# Varying a nanobody against a bacterial dehydratase

One aspartate, on a helix of a putative bacterial pterin-4-alpha-carbinolamine dehydratase, meets the starting nanobody's framework, CDR1 and CDR3 all at once. Every structure and binding outcome here is computed, not measured.

Target sequence: MAVLSEKEIKEKLKHLEGWQLKGNEIYKTYKHKTFKDAIAFVNTVSDLAEEANHHPDFLIQYNKVTLTLSTHSQGGVTDNDITLAKKIDKAK

Starting nanobody: EVQLVESGGGLVQPGGSLRLSCAASGFTSFHYTVIGWVRRAPGKGEELVAYIRVWSGETWYADSVKGRFTISADISKNTAYLQMNSLRVEDTAVYYCARPALATRDVSRYAYWGQGTLVTVSS

That aspartate is Asp47. The binder's Val2 rests against it, Thr28 hydrogen-bonds to it and Arg99 forms a salt bridge with it. Numbering is sequential along each chain rather than by antibody convention, and all mutations are in the binder.

## Trial 1: P100A

Pro100 in CDR3 grazes the target's Thr44. What happens with alanine there?

Prediction: The variant ranks worse than the start and has no reliable pose. So light a contact explains little, though proline may help shape this version of the loop.

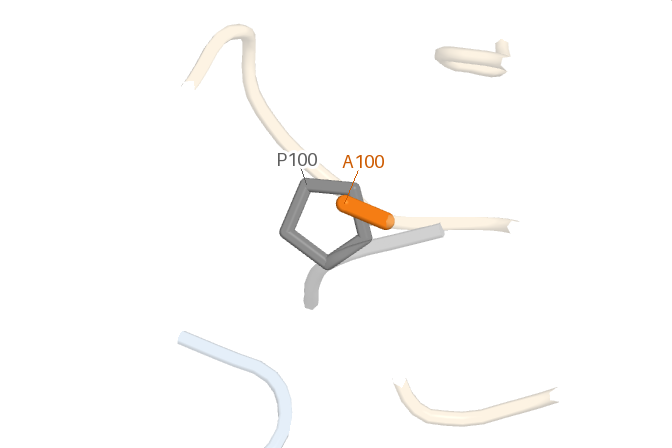
P100A, with the old side chain gray and the new one orange; target residues, blue in close-ups, are too distant to appear here. Each close-up shows one of several predicted models, with close polar atoms joined by dashes; some don't hold up in repeat predictions, and the text doesn't count them.

## Trial 2: G26R/A101Y/Y110K

Gly26 in CDR1 brushes the target's Asp47. In CDR3, Ala101 sits against target Phe41 and Tyr110 skims target Lys90. How do arginine, tyrosine and lysine fare in their places?

Prediction: A predicted loss, with no dependable pose. Tyrosine may crowd the space beside Phe41, but its effect is not isolated.

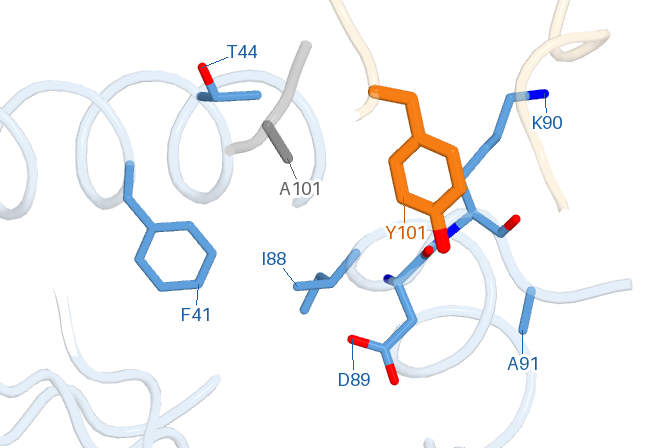
A101Y laid onto the earlier pose, with target Phe41, Thr44 and Ile88 through Ala91.

## Trial 3: W55Y

Trp55 in CDR2 lies across the target's Lys36, Asp37 and Ala40. What does tyrosine do here?

Prediction: This variant is predicted to bind more weakly, and its placement is uncertain. The smaller ring may cover less of the helix.

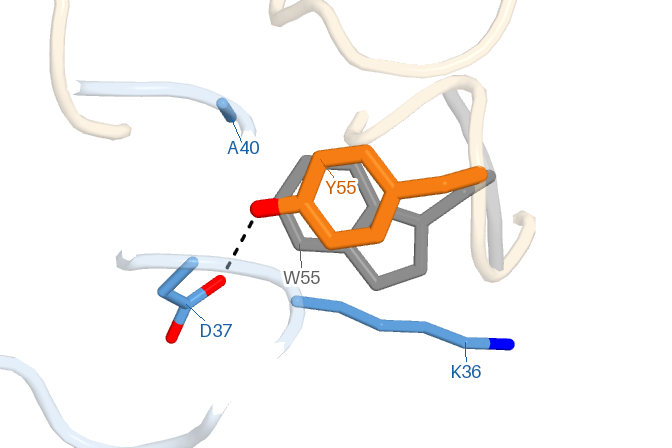
W55Y beside target Lys36, Asp37 and Ala40.

## Trial 4: W55F/Y110W

What if Trp55, on that same patch, becomes phenylalanine while Tyr110, just reaching target Lys90, becomes tryptophan?

Prediction: The pair ranks worse and cannot be placed with confidence. A smaller ring at position 55 is again a plausible cause, though Y110W may contribute.

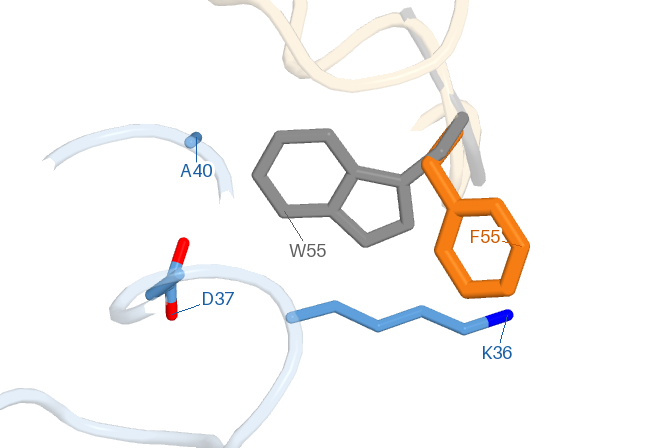
W55F laid onto the earlier pose, with target Lys36, Asp37 and Ala40.

## Trial 5: W55H

Histidine, like tryptophan, has a ring nitrogen that can donate a hydrogen bond. How does it compare with Trp55 against target Lys36, Asp37 and Ala40?

Prediction: It is less likely to bind, by the model, and no clear pose emerges. Together, the replacements suggest that tryptophan's broad surface matters.

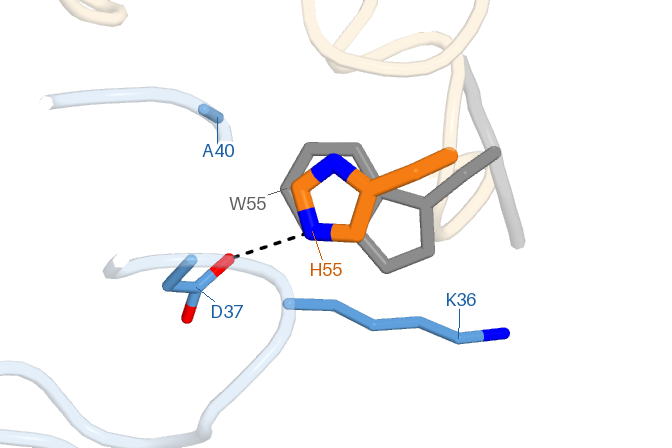
W55H beside target Lys36, Asp37 and Ala40.

## Trial 6: H31Y

His31 in CDR1 has no consistent contact with the target. Does tyrosine change anything?

Prediction: A predicted gain, and H31Y is carried forward in the new running best. Tyr31 only brushes target Lys36, so the contacts do not fully explain the result.

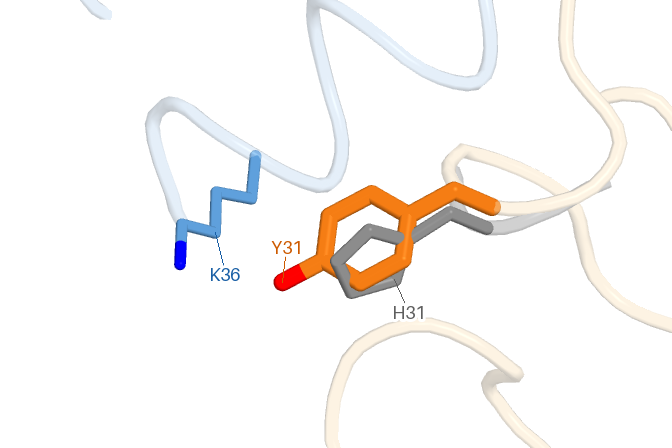
H31Y beside target Lys36.

## Trial 7: T28N/R99N/R109W

Thr28 hydrogen-bonds to target Asp47, while Arg99 pairs with that aspartate and bonds to target Thr44. Arg109 in CDR3 forms a salt bridge with target Glu17 and bonds to the backbone of target Asp89. What follows from two asparagines and a tryptophan?

Prediction: The design ranks far worse than the running best, with no trustworthy pose. Disturbing several polar contacts together probably costs too much.

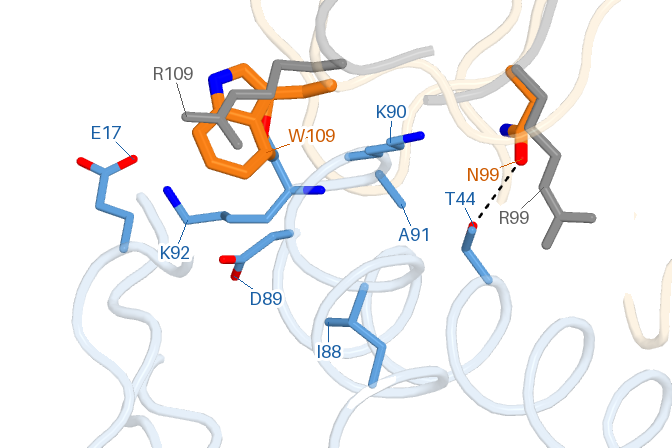
R109W and R99N, with target Glu17, Thr44 and Ile88 through Lys92.

## Trial 8: T33F/W55D/A101W

Thr33 in CDR1 grazes target Ala40, Trp55 covers the patch around target Asp37, and Ala101 nestles against target Phe41 and Thr44. How do phenylalanine, aspartate and tryptophan compare?

Prediction: They are predicted to be severely damaging, and the pose is unresolved. Asp55 may repel Asp37, and the new rings may not fit.

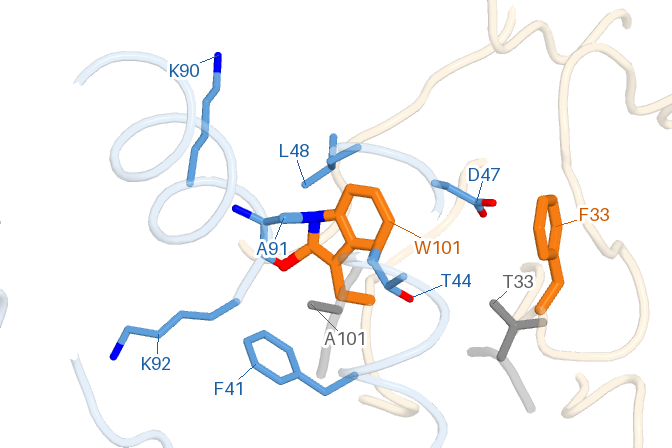
A101W and T33F, with target Phe41, Thr44, Asp47, Leu48 and Lys90 through Lys92.

## Trial 9: T28D/S108H/Y110F

Thr28 bonds to target Asp47 through both side chain and backbone, while Ser108 and Tyr110 in CDR3 skim target Lys90. What comes of aspartate, histidine and phenylalanine?

Prediction: A large predicted loss, without a reliable pose. Repulsion between the new Asp28 and target Asp47 is a reasonable suspect, though untested alone.

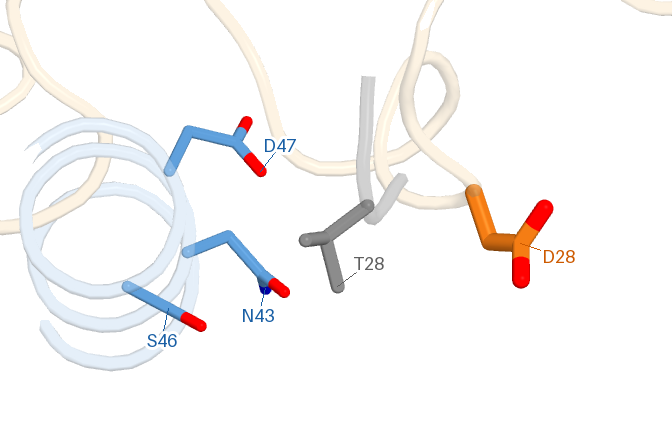
T28D laid onto the earlier pose, with target Asn43, Ser46 and Asp47.

## Trial 10: S108Q/A111M

Ser108 lightly touches target Lys90, and Ala111, also in CDR3, makes no lasting contact. What do the longer glutamine and methionine do?

Prediction: They are predicted to be tolerated, ranking about level, and are not kept. Gln108 still only grazes Lys90. Met111 settles against target Thr44, Leu48 and Ala91, but the added contact brings no evident net benefit.

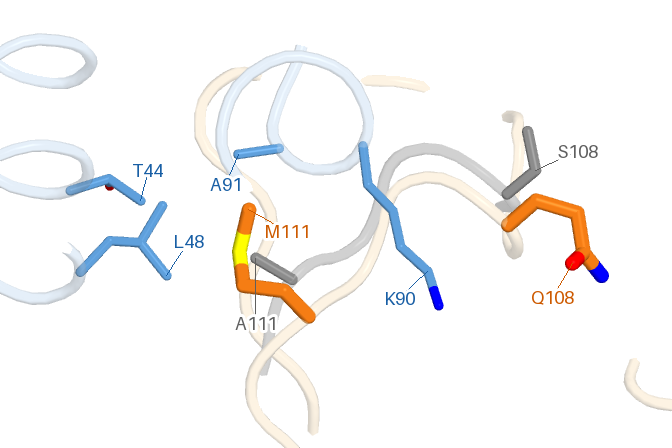
A111M and S108Q, with target Thr44, Leu48, Lys90 and Ala91.

## Trial 11: F27R/Y32V

In CDR1, Phe27 just reaches target Asp47, and Tyr32 lies against target Lys36, Ile39 and Ala40. What if they become arginine and valine?

Prediction: Binding is predicted to be much weaker, with no settled pose. Valine may be too short to span the patch, or Phe27 may support the loop's shape.

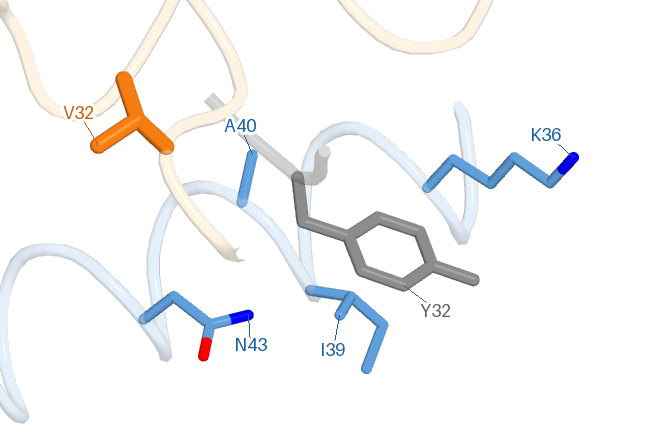
Y32V laid onto the earlier pose, with target Lys36, Ile39, Ala40 and Asn43.

## Trial 12: R99Q/P100A/S108D

Arg99 engages target Thr44 and Asp47, Pro100 grazes Thr44, and Ser108 brushes target Lys90. How does CDR3 fare with glutamine, alanine and aspartate?

Prediction: The combination ranks better and joins H31Y in the running best. Gln99 keeps the hydrogen bond to Thr44 without the Asp47 salt bridge, while Ala100 and Asp108 touch the target only lightly. Elsewhere, binder Thr28 and Ser29 gain contact with target Asn43, Thr28 bonds to target Ser46, and binder Arg53 loses its salt bridge to target Asp37.

CDR1 may be seating more closely, and Asp108 may complement the charge of Lys90. No single mutation can take the credit, but one that loses alone, P100A, can evidently belong to a set that gains.

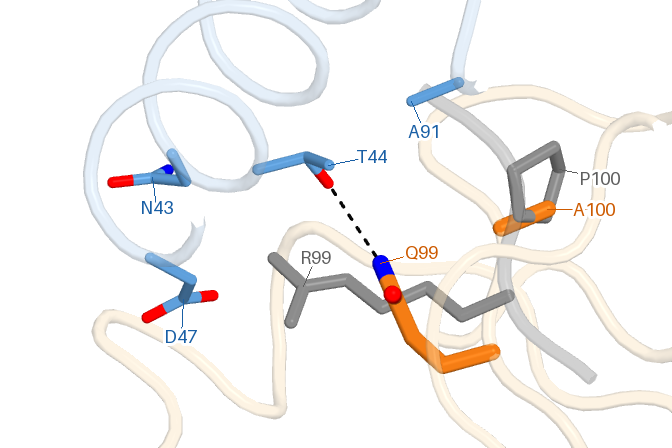
R99Q and P100A, with target Asn43, Thr44, Asp47 and Ala91.

## Trial 13: T28R/L102N/Y112M

Thr28 now meets target Asn43, Ser46 and Asp47. In CDR3, Leu102 leans on target Asp37 and Lys92, while Tyr112 covers target Asp47 and Leu48, bonding to their backbone and to target Glu51. What do arginine, asparagine and methionine bring?

Prediction: The variant is far less likely to bind, by the model, and its pose is uncertain. Arginine may not fit threonine's close hydrogen bonds, and the other mutations may sacrifice packing.

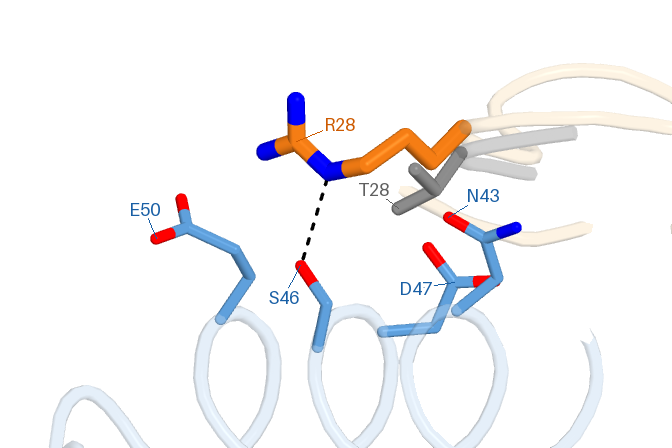
T28R with target Asn43, Ser46, Asp47 and Glu50.

## Trial 14: L102F

Leu102 rests against target Asp37 and Lys92. How does phenylalanine, also hydrophobic, compare?

Prediction: It ranks far worse. Phe102 keeps the contact with Lys92 but loses Asp37, suggesting that a branched side chain fits here better than a flat ring.

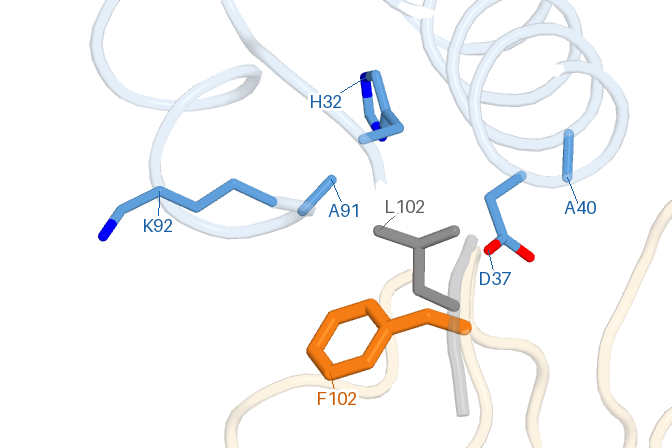
L102F with target His32, Asp37, Ala40, Ala91 and Lys92.

## Trial 15: A111V/Y112F

Ala111 now grazes target Ala91. Tyr112 lies on target Asp47 and Leu48, with hydrogen bonds to their backbone and to Glu51. What happens with valine and phenylalanine?

Prediction: A large predicted gain, and both enter the running best. Val111 presses against target Lys90 and Ala91, while Phe112 keeps the ring's packing without the hydrogen bonds. Binder Trp55 loses contact with target Asp37.

Valine may fill a gap, and tyrosine's bonds may not have repaid the cost of stripping water from its hydroxyl. The two effects cannot be separated here.

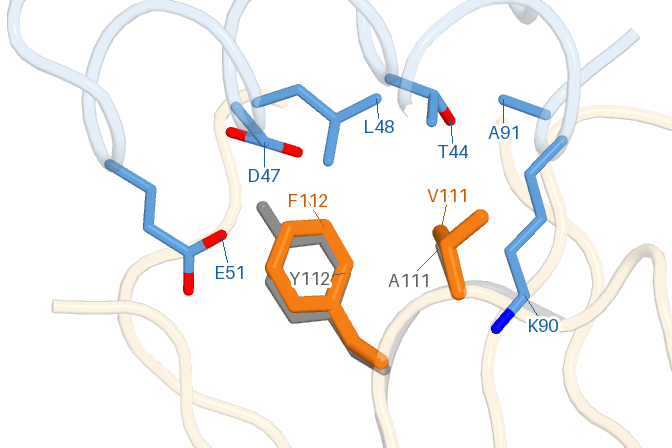
Y112F and A111V, with target Thr44, Asp47, Leu48, Glu51, Lys90 and Ala91.

## Trial 16: Y32W/L102F/F112Y

Tyr32 covers target Lys36, Ile39 and Ala40, Leu102 meets target Asp37, and Phe112 sits on target Asp47 and Leu48. How do tryptophan, phenylalanine and tyrosine fare?

Prediction: The trio is predicted to bind more weakly than the running best. Trp32 adds target Asn43 to its patch, while binder Thr28 shifts its packing from Asn43 to Ser46. Phe102 trades Asp37 for target Lys92, which binder Arg109 leaves. Tyr112 regains bonds to target Glu51 and the Asp47 backbone but loses Leu48. L102F is a likely contributor, given its result alone.

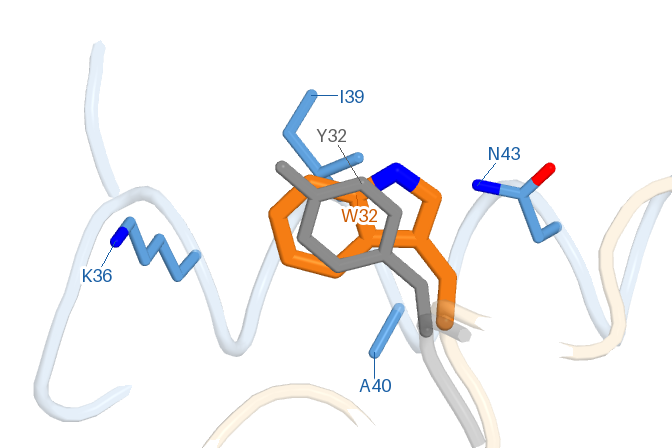
Y32W with target Lys36, Ile39, Ala40 and Asn43.

## The final design: H31Y/R99Q/P100A/S108D/A111V/Y112F

The overall best comes from trial 15. It ranks far better than the start, and its interface is modeled with confidence.

Final sequence: EVQLVESGGGLVQPGGSLRLSCAASGFTSFYYTVIGWVRRAPGKGEELVAYIRVWSGETWYADSVKGRFTISADISKNTAYLQMNSLRVEDTAVYYCAQAALATRDVDRYVFWGQGTLVTVSS

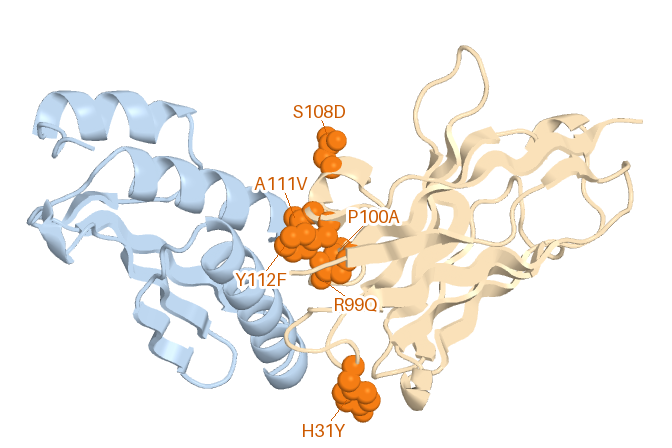
The final complex, with the target pale blue, the binder pale orange and side chains that differ from the start as orange spheres.

## What this target wants

The predictions favor compact polar side chains along the target helix from Asn43 to Asp47. The binder's Thr28 bonds to Ser46 and Asp47, and its Gln99 bonds to Thr44. Farther off, binder Arg109 holds the backbone of target Asp89.

Around these bonds, they favor well-fitted hydrophobic packing: binder Tyr32 and Trp55 against target Lys36, a small Ala101 against Phe41 and Thr44, a branched Leu102 against Asp37, Val111 against Lys90 and Ala91, and Phe112 over Asp47 and Leu48. At the rim, tyrosine is preferred to histidine at binder position 31.

The clearest things to avoid are smaller rings at binder position 55 and phenylalanine at 102. Replacing Thr28, shrinking Tyr32 or enlarging Ala101 also looks unfavorable, though only from combined mutations. Extra contacts alone are a poor guide, since the best-ranked design gives up salt bridges and hydrogen bonds present at the start.